Biochemist: The target is an MmcQ-like protein from Clostridiaceae, possibly just one domain of it: MSENYRDMIIGHALSKKRAVSSFPFDDTTEVFKVSGRIFMLVNKEEPFEISLKCDPQRAVELRSMFGFIRPGYHLNKKHWITVAVEGSMGIGFYEELIDHSYQQVVNKLTKSEKDELRDTE

The starting design is a 68-residue minibinder: QEPPQLTDEEAERLFERFKRVVESDEAEAERILEELRERSGDNDEAIEAYFFALAILRRYRRRRAARQ

Structure prediction before any mutation:
């Protein structure tokens, strides 16, 4: 079950409308974007970790509730969390965090960017 | 109060400076890395510049350690 989580998480992120990914920095960090803006970074080395945008208040709550959730690794600590994906939670937990990050990014797109996103359904 | 968020141009200038000093002045390289991280805010150019710089520094440090 936990062996599939990497593929399921990456697949879920890429299923989001106009989501794309690449390895812009090196061969270990995969960066996921929508409308040119980052919504997820994946550390592909062990342990498998994902970094996501998060509402600042929710980020505080998540870190207080879960030891595998930390402030964004090498990211702005207020707006980003880093989640160790160790299989202790069901896949839906991680999918919901990905959806939250995607929505945080989409909410802050310019009107032009939002219009472009809508038009490519 | 937090310093103003970096513009794209500012992030680009910091990254170019980082590349010039990473192997010759590691303290300045680290200072630039921290400035990129602290001042990135919502500016993806600054976030990307940070991760490019971090990858470069890590590669340099690995090469240096391997020579020892």
């Amino acid at each position: 079950m936990s062996e599939n989580y990497r593929d399921m998480i990456i697949g879920h992120a890429l299923s989001k409308k106009r989501a794309v990914s690449s390895f812009p920095f090196d061969d270990t960090t995969e960066v996921f974007k929508v409308s040119g803006r980052i919504f997820m970074l994946v550390n592909k080395e062990e342990p498998f970790e994902i970094s996501l945008k998060c509402d600042p208040q929710r980020a505080v709550e998540l870190r207080s509730m879960f030891g595998f959730i930390r402030p964004g690794y090498h990211l702005n600590k207020k707006h980003w969390i880093t989640v160790a994906v160790e299989g202790s939670m069901g896949i839906g937990f991680y999918e919901e965090l990905i959806d939250h990050s995607y929505q945080q990014v989409v909410n802050k797109l310019t009107k032009s960017e939002k219009d472009e996103l809508r038009d490519t359904e | 109060q937090e310093p103003p968020q970096l513009t794209d141009e500012e992030a680009e200038r910091l990254f170019e400076r980082f590349k010039r000093v990473v192997e010759s002045d590691e303290a300045e390289a680290e200072r630039i890395l921290e400035e990129l991280r602290e001042r990135s805010g919502d500016n993806d150019e600054a976030i990307e510049a940070y991760f490019f710089a971090l990858a470069i520094l890590r590669r340099y440090r690995r090469r240096r350690a391997a020579r020892q």

Where do they meet?

Structural biologist: Mainly along the binder's third helix. It lies against the target's loop residues Pro24, Phe25, Asp26, His74 and Leu75, and its strand residues Lys33, Ile38, Leu41 and Trp80. All structures and binding effects here are model predictions, with no experiment behind them.

Biochemist: The first step is Asp42Gln, in the binder loop before that helix. What happens?

Structural biologist: Predicted binding is essentially unchanged. Asp42 only grazes the target's Lys53 and Lys108, while the longer, neutral glutamine rests against target His79 and hydrogen-bonds to it. That brings no net benefit, so the starting design remains the running best.

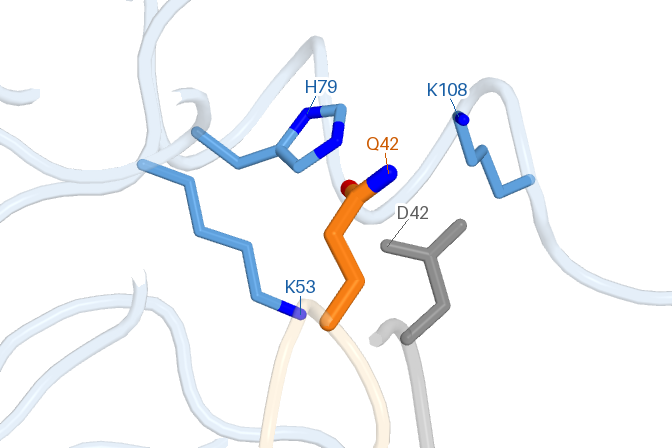
Asp42Gln near target Lys53, His79 and Lys108, with the old side chain gray, the new one orange and target residues blue. Throughout, dashed lines are the polar contacts of just the one model drawn; the description keeps to bonds found in a majority of the models.

Biochemist: And Tyr50His, in the third helix?

Structural biologist: It is predicted to bind more tightly and becomes the running best. Histidine, like tyrosine, packs against target His74 and hydrogen-bonds to it. Elsewhere, binder Arg37 now touches target Leu75 and hydrogen-bonds to its backbone, though it also nears the target's like-charged Lys77, and binder Ala55 loses touch with target Phe25. The smaller ring may let the binder settle differently.

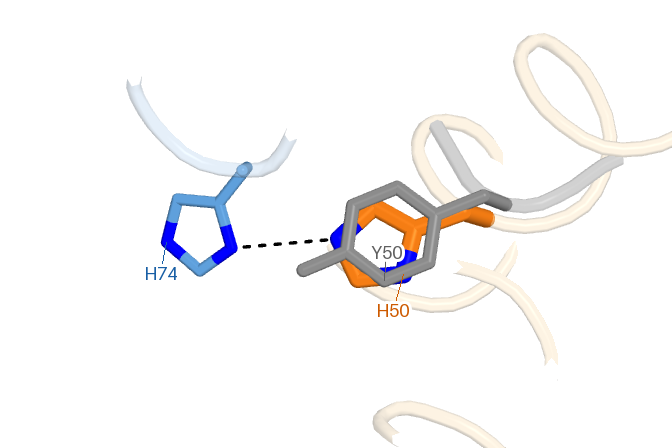
Tyr50His beside target His74.

Biochemist: What does Glu48Val do, in the same helix?

Structural biologist: The modelled interaction gets much weaker, and we keep the running best. Glu48 lies against target Phe25 and Ile38 and forms a salt bridge with target Lys33. The variant has no reliable placement, but a short, uncharged valine cannot make that bridge, which probably matters.

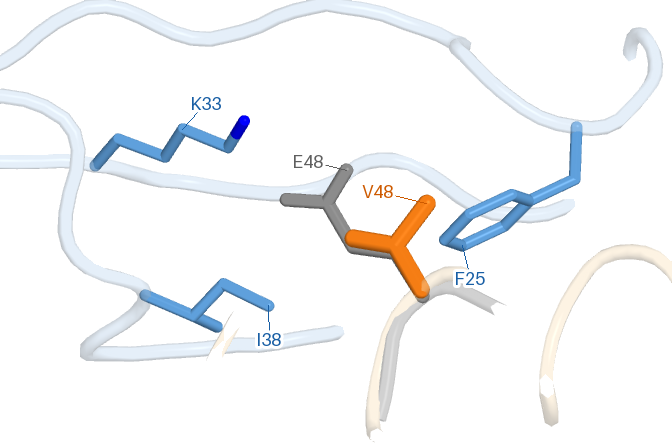
Glu48Val laid onto the earlier design's pose, with target Phe25, Lys33 and Ile38.

Biochemist: Suppose we combine Glu38Gln, in the second helix, with Phe51Asn, in the third.

Structural biologist: That is a large predicted loss, so neither is kept. Binder Glu38 only brushes target Asn76, whereas Phe51 nestles among target Phe25, Leu41, His74 and Leu75. The model cannot place the variant with confidence. I suspect the missing ring, but this step cannot separate the mutations.

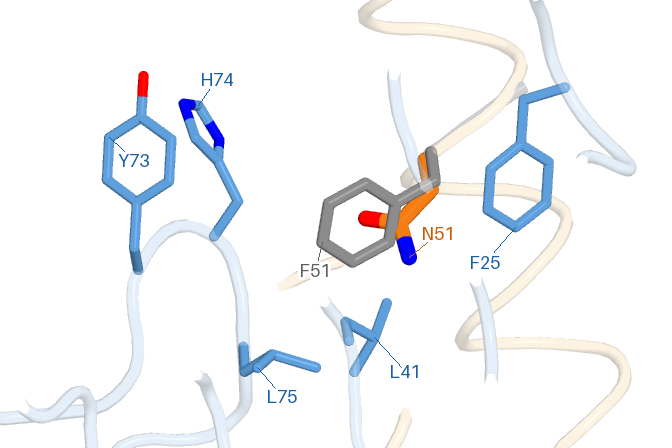
Phe51Asn laid onto the earlier design's pose, with target Phe25, Leu41, Tyr73, His74 and Leu75.

Biochemist: How does Asp42Gln fare now that the binder has His50?

Structural biologist: Again there is no real predicted change, and it is set aside. In this background Asp42 forms salt bridges with target Lys53 and Lys108. Glutamine gives those up and leans on target His79, apparently an even trade.

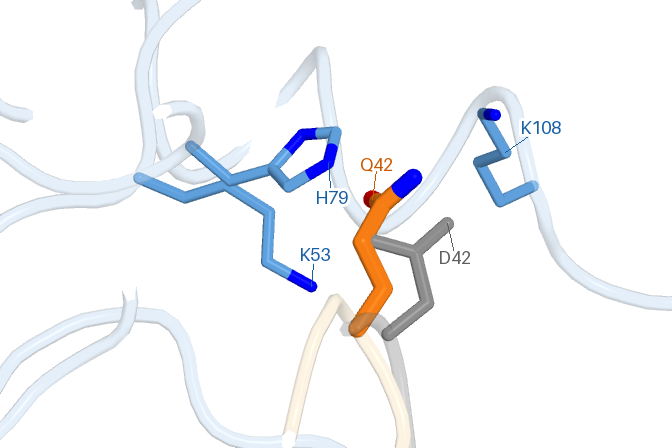
Asp42Gln with target Lys53, His79 and Lys108.

Biochemist: What about Glu48Tyr with Arg58Tyr, both in the third helix?

Structural biologist: The pair is predicted to bind more weakly and is dropped. Tyrosine cannot reproduce Glu48's salt bridge to target Lys33, and the other mutation removes the arginine that hydrogen-bonds to target Tyr73. The variant's position is uncertain, and either mutation could be responsible.

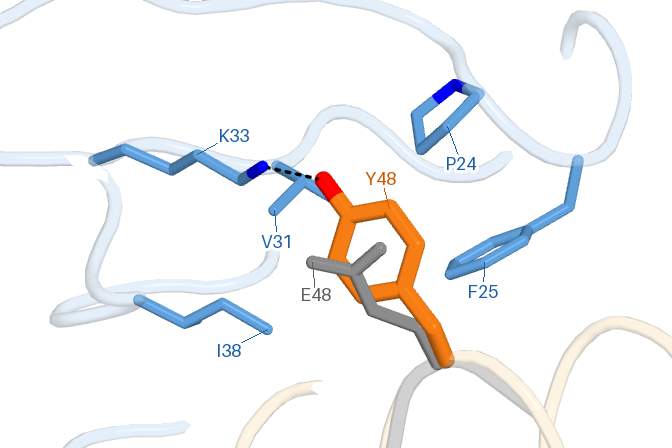
Glu48Tyr with target Pro24, Phe25, Val31, Lys33 and Ile38.

Biochemist: Staying in that helix, Phe52Arg?

Structural biologist: Modelled binding holds about level, so Phe52 stays. Both side chains lie against target Phe25. Arginine's long hydrocarbon stem can probably stand in for the ring here.

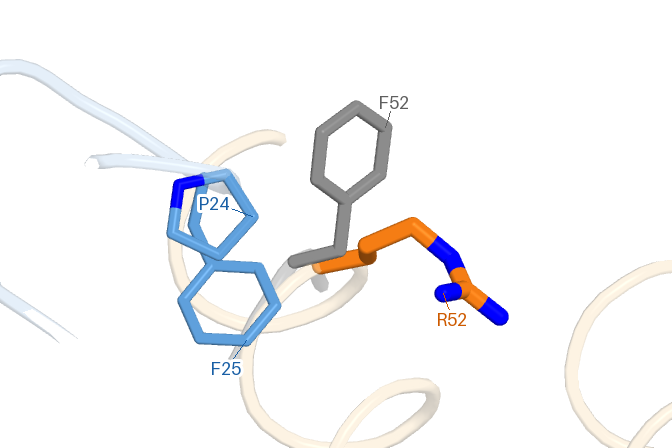
Phe52Arg beside target Pro24 and Phe25.

Biochemist: And Phe51Asn by itself?

Structural biologist: It is predicted to bind far more weakly and is discarded, so it needs no help from Glu38Gln to cause a large loss. No dependable pose emerges. A small polar amide is probably a poor substitute for the ring among target Phe25, Leu41, His74 and Leu75, a largely hydrophobic patch.

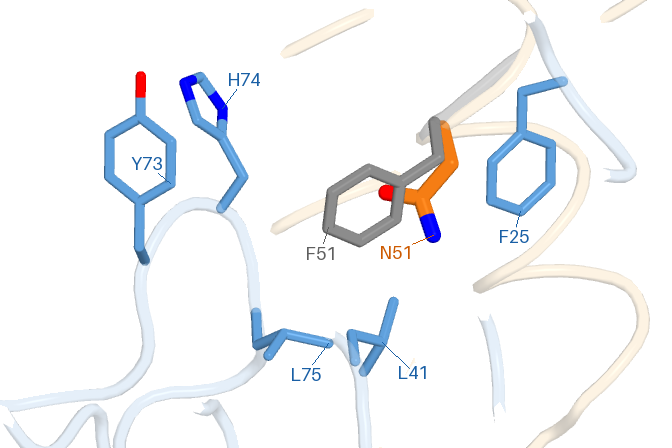
Phe51Asn alone, laid onto the earlier design's pose, with target Phe25, Leu41, Tyr73, His74 and Leu75.

Biochemist: What comes of Pro3Phe, near the binder's N-terminus?

Structural biologist: The prediction hardly moves, and the running best stands. Neither residue makes lasting contact with the target. Binder Ile47 picks up packing against target Ile38, with no evident benefit.

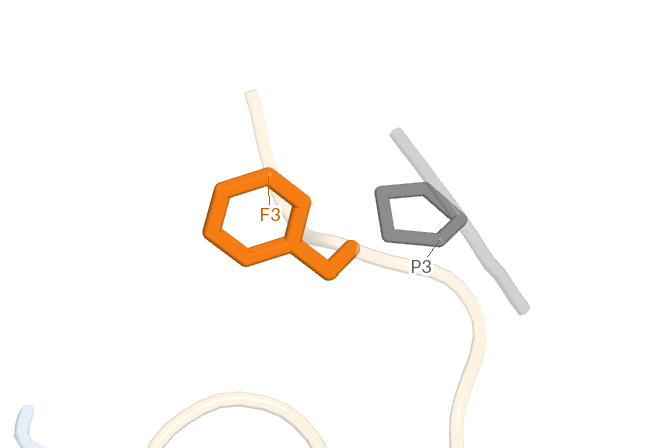
Pro3Phe, with no target residue close enough to draw.

Biochemist: Now take Arg37Leu, in the binder's second helix, together with Asp42Gln.

Structural biologist: The modelled interaction gets stronger, and both mutations enter the running best. Leucine keeps arginine's packing on target His74 and Leu75. It gives up the hydrogen bond to the Leu75 backbone, but also removes a positive charge near target Lys77. Gln42 exchanges the salt bridges for a hydrogen bond to target Lys53 and packing on Lys53 and His79, while binder Ala55 regains target Phe25.

Relief of charge repulsion is a plausible reason, since Asp42Gln alone makes little difference. Without seeing Arg37Leu alone, though, we can only credit the pair.

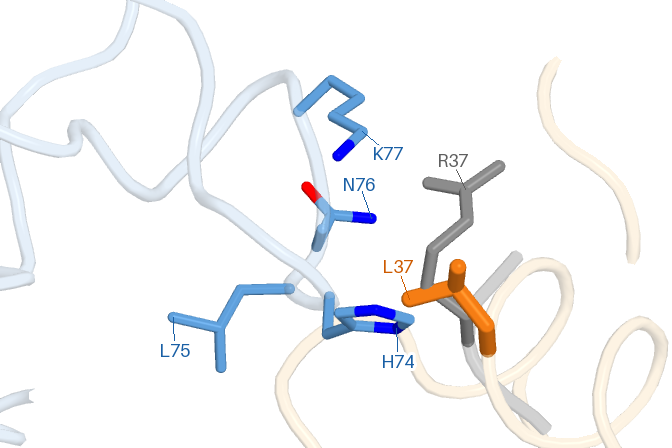
Arg37Leu with target His74, Leu75, Asn76 and Lys77.

Biochemist: What about Ser40Met, further along the second helix?

Structural biologist: A predicted gain, and Met40 is carried forward. Serine scarcely reaches target Asn76, while methionine packs against both Asn76 and Leu75. Its long, flexible, nonpolar side chain probably extends the hydrophobic cover over that target loop.

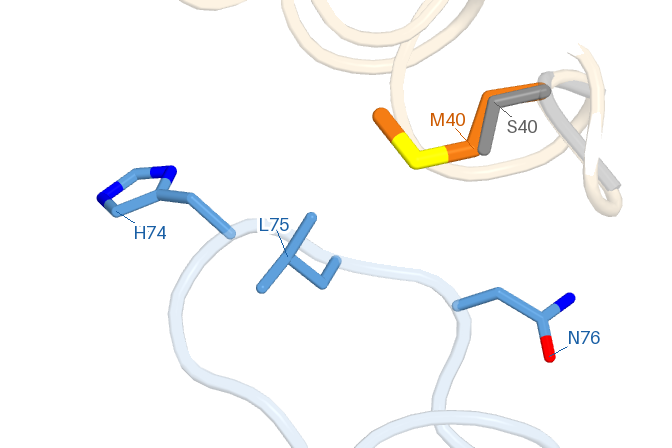
Ser40Met with target His74, Leu75 and Asn76.

Biochemist: Back in the third helix, what does Phe51Asp do?

Structural biologist: The modelled interaction weakens sharply, so it is not kept. As with asparagine, the binder has no convincing pose. Aspartate would remove the ring's packing and put a charge among target Phe25, Leu41 and Leu75, where shedding its water is likely to be costly.

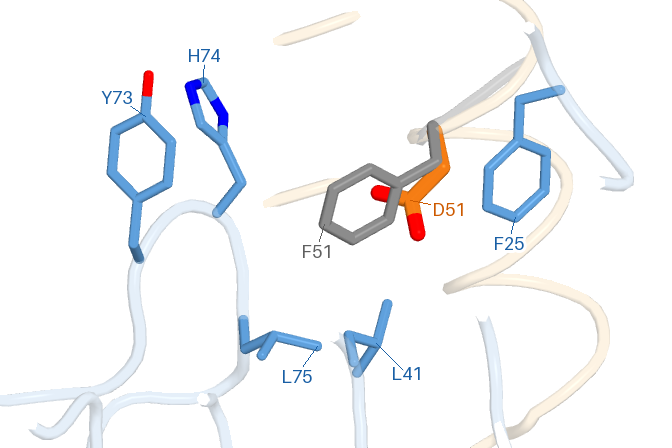
Phe51Asp laid onto the earlier design's pose, with target Phe25, Leu41, Tyr73, His74 and Leu75.

Biochemist: And Phe51Leu?

Structural biologist: Predicted binding stays about the same, and we retain Phe51. Leucine still touches target Phe25 but no longer Leu41, His74 or Leu75, and binder Ile47 also loses target Leu75. The contacts alone don't explain that tolerance. Set beside asparagine and aspartate, it suggests that hydrophobic character matters more here than an aromatic ring.

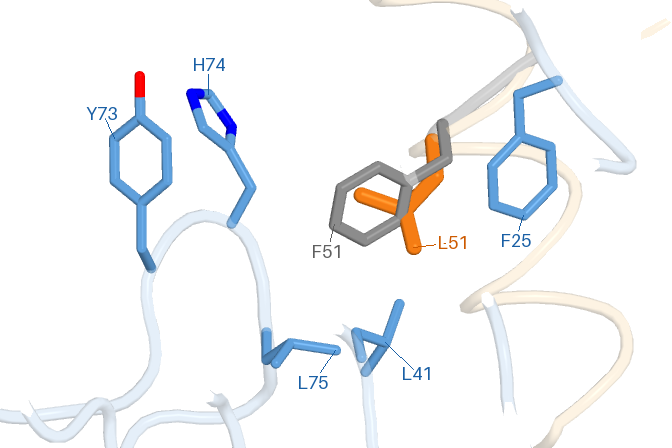
Phe51Leu with target Phe25, Leu41, Tyr73, His74 and Leu75.

Biochemist: Next door, Phe52Met?

Structural biologist: There is no appreciable predicted gain or loss, so the running best is unchanged. Phe52 here touches target Pro24 and Phe25, and methionine keeps only Phe25. As with arginine, a long side chain against that ring seems to be enough.

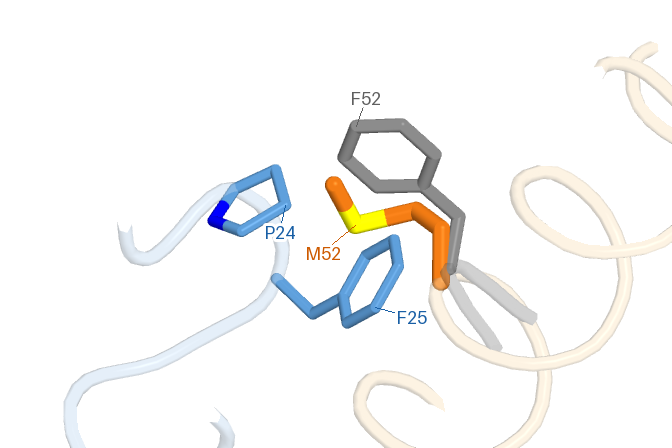
Phe52Met beside target Pro24 and Phe25.

Biochemist: How about Asp44Ser, early in the third helix?

Structural biologist: That variant is predicted to bind more weakly, and Asp44 stays. Serine preserves the hydrogen bond to the backbone of target Ile38 and packs against that residue, as binder Ile47 now does too. However, binder Met40 loses target Asn76, and binder Ala55 loses target Phe25. Perhaps the shorter side chain shifts the binder, or a hydroxyl is a poorer partner than a carboxylate for that backbone.

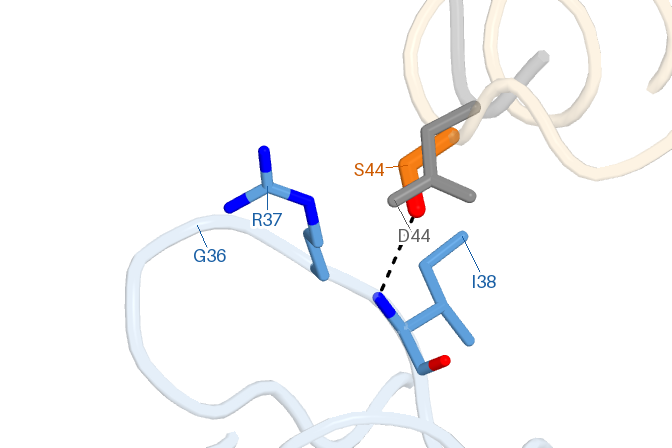
Asp44Ser with target Gly36, Arg37 and Ile38.

Biochemist: And Gly41Thr, in the loop after the second helix?

Structural biologist: The predicted loss is large, and glycine is kept. Gly41 only skims target Asn76, threonine has no persistent target contact, and binder Ile47 gains target Ile38, none of which explains the drop. Glycine can adopt backbone angles that a branched threonine resists, so the loop may need it to position its neighbours.

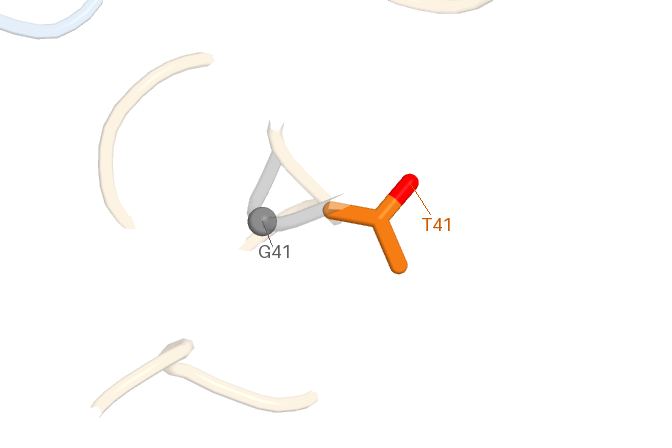
Gly41Thr, with the old binder laid onto the new pose and no target residue close enough to draw.

Biochemist: Which design comes out best overall?

Structural biologist: The one carrying Arg37Leu, Ser40Met, Asp42Gln and Tyr50His. It is predicted to bind far more tightly than the starting design, and its interface is modelled with confidence: QEPPQLTDEEAERLFERFKRVVESDEAEAERILEELLERMGQNDEAIEAHFFALAILRRYRRRRAARQ

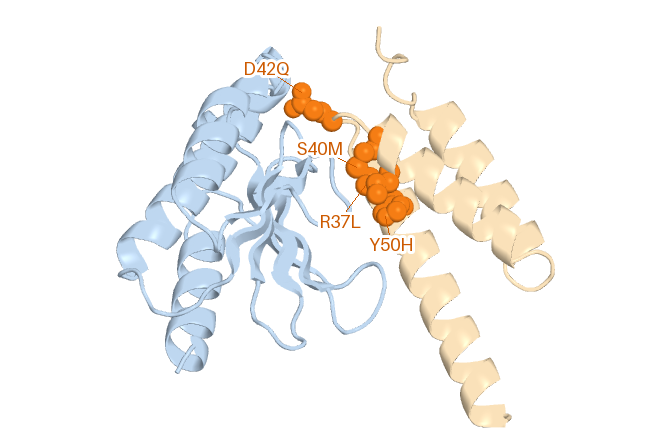
The whole final complex, with the target pale blue, the binder pale orange and the side chains that differ from the start as orange spheres.

Biochemist: So what does this target want from a binder?

Structural biologist: The predictions favor a hydrophobic centre, with phenylalanine or leucine at binder position 51 against target Phe25, and Ile47 against target Leu75 and Trp80. Around the target's His74 to Asn76 loop, they favor histidine over tyrosine at 50, methionine over serine at 40, and Leu37 in combination with Gln42.

At the edges, they favor keeping Glu48 for target Lys33, Asp44 for the target's Ile38 backbone, and Gly41 in the binder's loop. Position 52 is permissive, accepting phenylalanine, methionine or arginine. The things to avoid are small polar or charged residues at 51, valine at 48, serine at 44, threonine at 41 and, more tentatively, a positive charge near target Lys77.